Side-chain swaps in a nanobody against a bacterial SirA family protein

The nanobody covers a largely helical face of a bacterial SirA family protein, where nonpolar side chains lie among charged ones, and reaches the C-terminal tail.

Target sequence: MSETFPEHWEFDDEFDGGEETCGRVIINLYTYLKPMPPGYRILLISKDPAAPYEFPAWCRMTGNALLDMSHPYYLVEYKPQLKKE

Starting nanobody: QVQLVETGGGLVQAGGSLRLSCAASGNISYIHADGWFRQAPGKQRELVAAIFSDGGTNYADSVKGRFTISRDNTKGSVYLQMNSLKPEDTAVYYCAALILSKSDELEFYWGRGTQVTVSS

All structures and outcomes here come from computation, with no affinity measured. Numbering runs sequentially along each chain, without an antibody scheme. Swapped residues are the binder's, and their contacts are the target's unless stated otherwise. Each design is compared with the parent, the best design so far.

Design 1. T57I changes a CDR2 threonine that hydrogen-bonds to the backbone of target K83. Predicted binding is about the same, so the parent stays. Isoleucine keeps the backbone-to-backbone bond, which needs no particular side chain, and the lost hydroxyl seems to matter little.

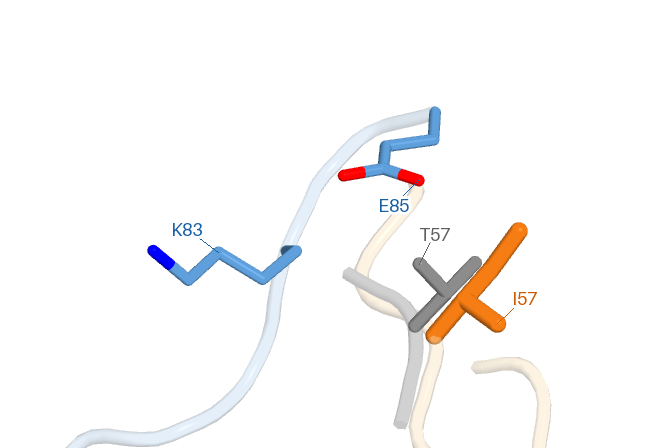
T57I beside target K83 and E85, with the old side chain gray, the new one orange and target residues blue. Only one of the repeated predictions is pictured each time, with dashes for its possible hydrogen bonds; only those that persist from model to model count as bonds in the text.

Design 2. Y30S removes a CDR1 ring touching target I27, S53F replaces a CDR2 serine with no stable contact, and F108E replaces a CDR3 ring lying against E54, W58 and M61. The trio is predicted to boost binding and becomes the parent. The pose shifts: binder S30 has no lasting partner, F53 meets target Y30, and E108 forms a salt bridge with R60. The added ring and charge pair may both help, but neither is tested alone.

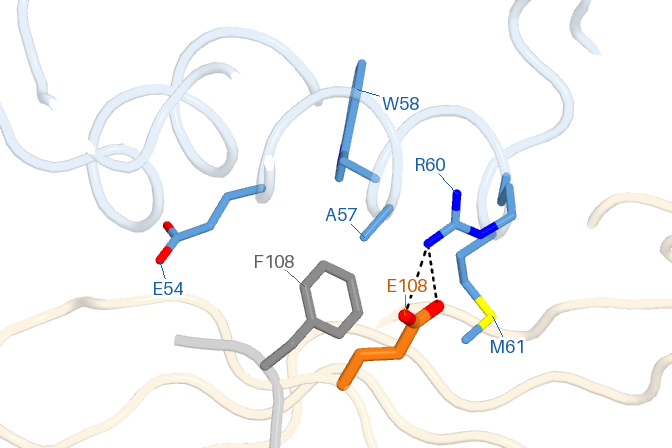
F108E with target E54, A57, W58, R60 and M61.

Design 3. T57I returns in the shifted pose, where the threonine only grazes target Q81. The prediction is level, and the parent stays. I57 pairs backbones with L82 and touches K84, yet these tail contacts bring no evident gain.

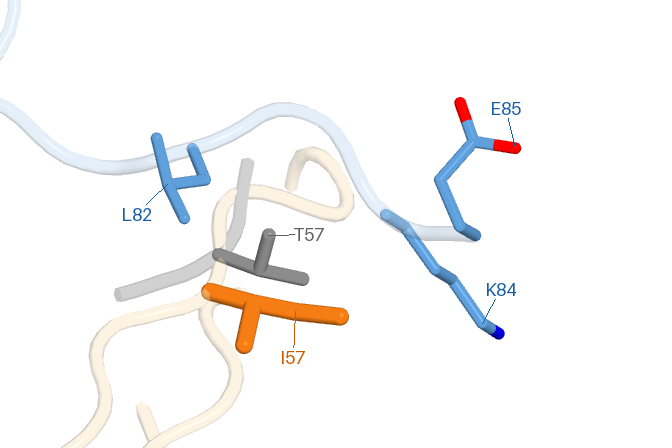
T57I near target L82, K84 and E85.

Design 4. D54G removes a CDR2 aspartate that hydrogen-bonds to target Y30 and pairs with K34. Y59R changes a residue whose backbone bonds to Q81, and E108I removes the partner of R60. The design underperforms badly in silico and is dropped. No reliable pose emerges, plausibly because both acids that met target cations are gone.

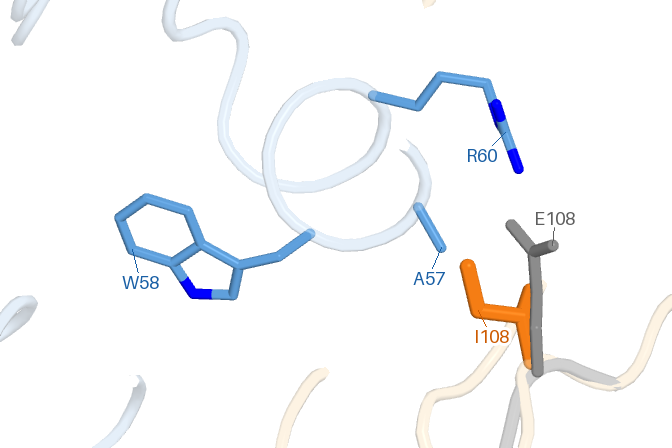
E108I, overlaid on the parent's pose, with target A57, W58 and R60.

Design 5. D34F enlarges a CDR1 residue brushing target M61, D54N neutralizes the partner of K34, and L100F alters a CDR3 leucine against G23 and I27. Predicted binding is far weaker, and the parent stays. The model cannot place the binder with confidence. Lost charge or crowding by the new rings could be responsible.

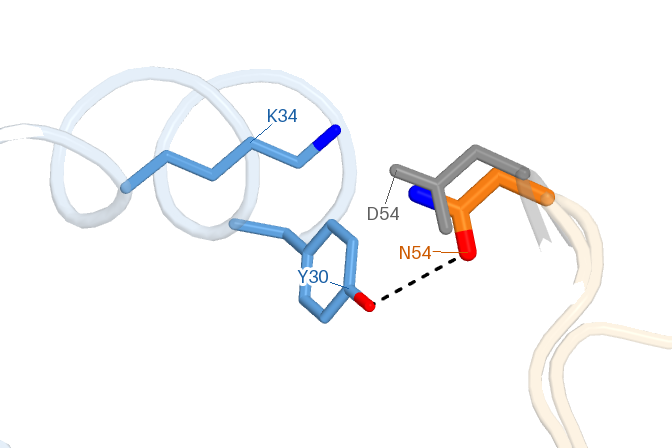
D54N with target Y30 and K34.

Design 6. D54F replaces the acid facing target Y30 and K34, Y59Q changes the residue bonded to Q81, and L106M alters a CDR3 leucine that touches I26 and E54 and bonds to E54 through its backbone. The set comes out far behind in the prediction and is discarded. With no dependable pose, the lost salt bridge is only one suspect.

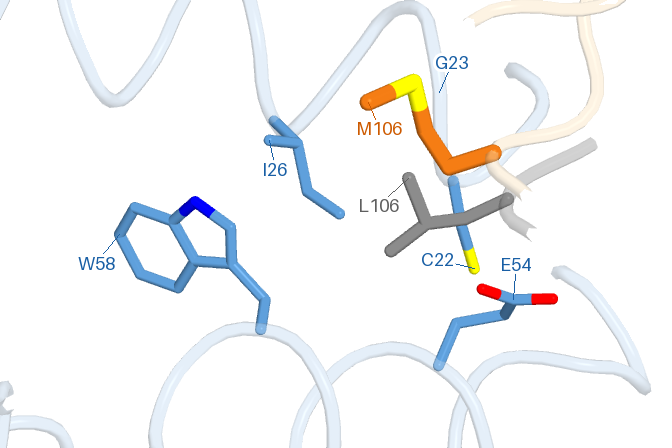
L106M among target C22, G23, I26, E54 and W58.

Design 7. H32Y replaces a CDR1 histidine that touches target I26 and hydrogen-bonds to W58. This single swap is predicted to boost binding and carries forward. Tyrosine keeps a bond to W58, adds one to the I26 backbone, and nestles against I26, I27 and W58. Its longer, hydroxyl-tipped ring appears to suit a greasy site that also offers polar partners.

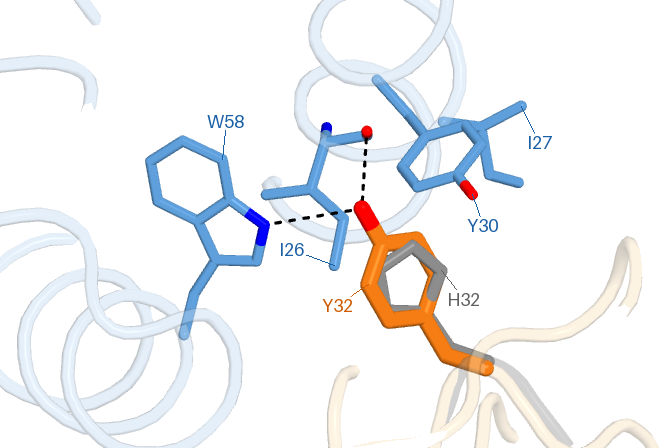
H32Y with target I26, I27, Y30 and W58.

Design 8. D54W replaces the partner of target K34, and Y59L removes a ring against Q81. D104H changes a CDR3 aspartate that pairs with R24 and makes backbone bonds to T21 and G23. The design is less likely to bind, by the model, and is dropped. W54 touches Y30 and Q81, L59 only skims K79, and H104 keeps the backbone bonds while hydrogen-bonding to R24. The new contacts apparently fail to make up for losses that include the K34 and R24 salt bridges.

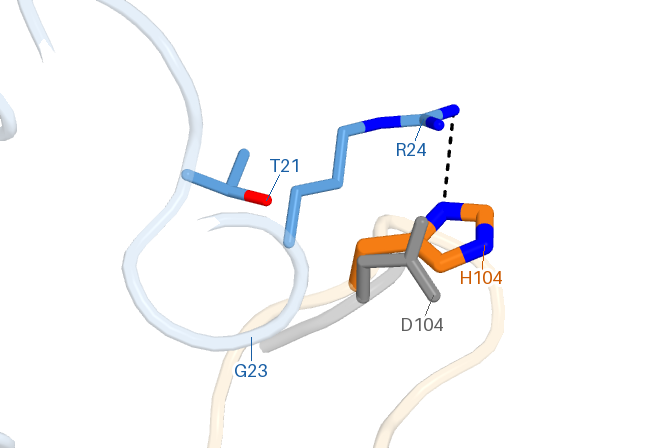
D104H beside target T21, G23 and R24.

Design 9. In CDR3, L98S shrinks a leucine against target A57 and M61, L106E puts an acid beside I26 and E54, and E108K reverses the charge facing R60. These swaps are predicted to diminish binding sharply, so the parent stays. The pose is unresolved, but like charges facing E54 and R60, along with lost nonpolar surface, are plausible causes.

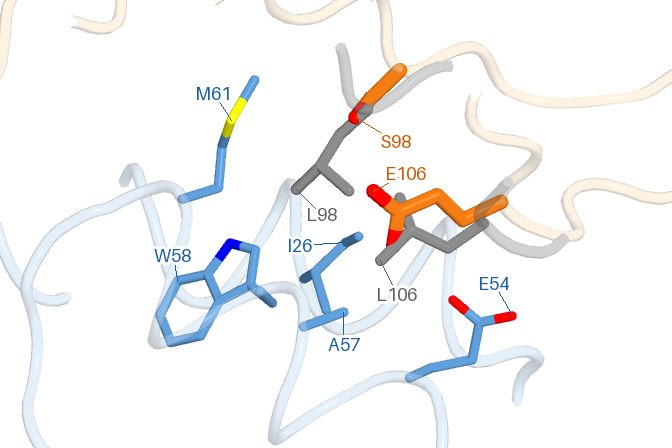
L106E and L98S with target I26, E54, A57, W58 and M61.

Design 10. A33V enlarges a CDR1 alanine touching target M61, and E105R reverses a CDR3 charge at the fringe of E54. The pair outperforms the parent in silico and replaces it. V33 stays against M61, which binder A96 and E108 now also touch. R105 meets T21 and forms salt bridges with D48 and E54. Turning likely repulsion into attraction is a reasonable explanation, though valine may share the credit.

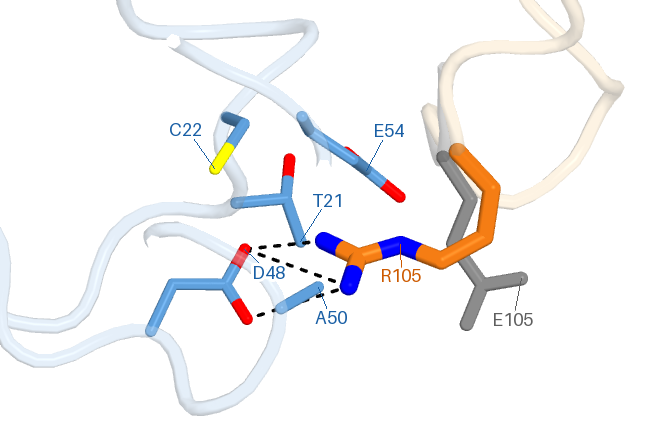
E105R with target T21, C22, D48, A50 and E54.

Design 11. V33T adds a hydroxyl beside target M61, D54S removes the charge facing K34, and L106Y puts a ring against I26 and E54. Predicted binding is much weaker, and none is kept. No trustworthy pose is available to separate the effects of polarity, charge and bulk.

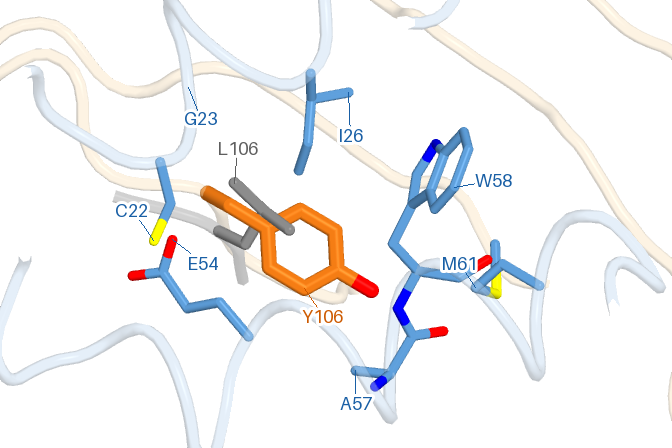
L106Y with target I26, E54, W58 and their neighbors.

Design 12. L98M changes a leucine against target W58 and M61, while L106N changes the one against I26 and E54. The pair comes out behind in the prediction and is set aside. M98 keeps its neighbors and adds A57, whereas N106 gains a hydrogen bond to E54 but loses I26. That lost nonpolar contact may be the larger cost.

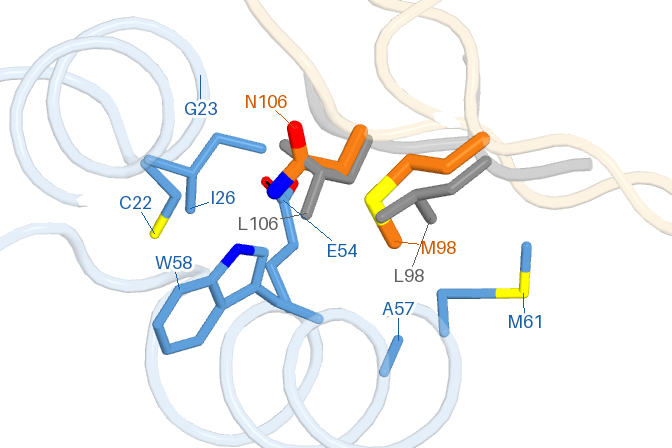
L106N and L98M with target I26, E54, A57, W58 and M61.

Design 13. Y32L replaces the tyrosine that touches target I26, I27 and W58 and hydrogen-bonds to I26 and W58. It underperforms in silico, leaving the parent in place. Leucine touches only I27, suggesting that it lacks both the reach and the polar tip this site favors.

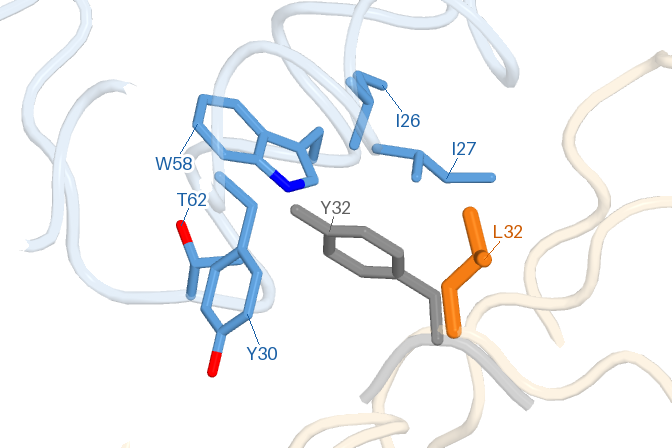
Y32L with target I26, I27, Y30, W58 and T62.

Design 14. Y32F removes just the hydroxyl from that tyrosine, bonded to target I26 and W58. Predicted binding is weaker, so tyrosine stays. The ring lies against I26, Y30 and W58 but makes no hydrogen bonds, which points to the hydroxyl as part of tyrosine's advantage.

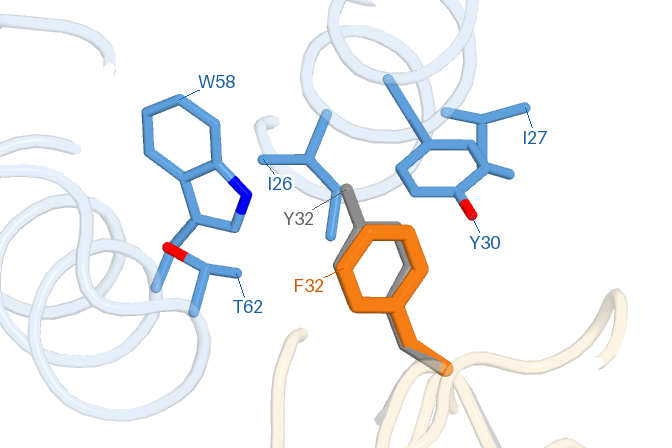
Y32F with target I26, I27, Y30, W58 and T62.

Design 15. L106F enlarges the leucine against target I26 and E54. The design is far less likely to bind, by the model, and is dropped. Phenylalanine touches C22, I26, E54 and W58, but the backbone bond to E54 disappears, as does binder E108's contact with M61. The rigid ring may be displacing the loop.

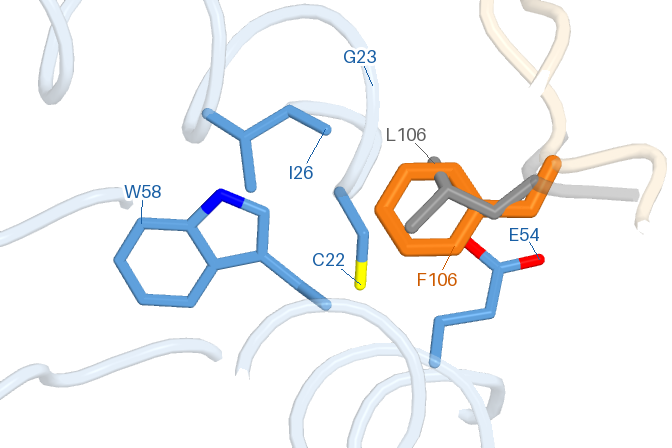
L106F among target C22, G23, I26, E54 and W58.

Design 16. T57I changes the threonine whose backbone pairs with target L82, and L100I reshapes the leucine against G23 and I27. D104G strips a side chain touching T21 and G23 and paired with R24. The combination comes out ahead in the prediction and is kept. I57 and G104 retain their backbone bonds to L82 and G23, and I100 adds I26. Closer packing or a freer loop may outweigh the lost salt bridge, but the contacts do not settle which swap helps.

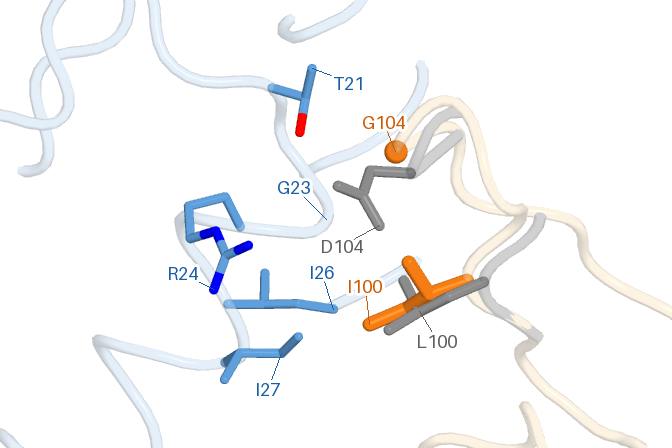
D104G and L100I with target T21, G23, R24, I26 and I27.

Design 16 is the best overall, with a confidently modelled interface and far stronger predicted binding than the start. It carries Y30S, H32Y, A33V, S53F, T57I, L100I, D104G, E105R and F108E.

Final sequence: QVQLVETGGGLVQAGGSLRLSCAASGNISSIYVDGWFRQAPGKQRELVAAIFFDGGINYADSVKGRFTISRDNTKGSVYLQMNSLKPEDTAVYYCAALIISKSGRLEEYWGRGTQVTVSS

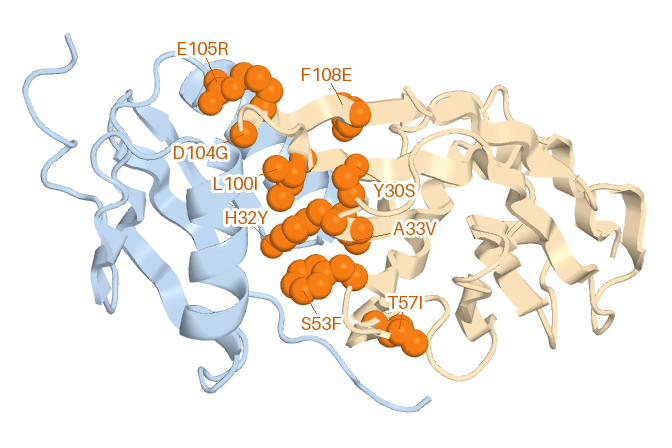
The final complex, with the target pale blue, the binder pale orange and side chains changed from the start as orange spheres.

The predictions favor a binder that covers the target's nonpolar center and matches the charges around it. Target I26, I27, W58 and M61 are met by aliphatic side chains at binder positions 33, 98, 100 and 106, and by tyrosine at 32, which also supplies hydrogen bonds. Binder F52 and F53 lie against target Y30.

Around this center, the favored arrangement has binder D54 facing target K34, E108 facing R60, and R105 facing D48 and E54, although these charges were only changed alongside other swaps. Binder positions 57 and 104 hold the target through backbone bonds and tolerate some side-chain change.

The predictions argue most directly against leucine or phenylalanine at binder position 32 and phenylalanine at 106. More broadly, they discourage replacing binder D54 or L106, or placing like charges opposite target E54 and R60.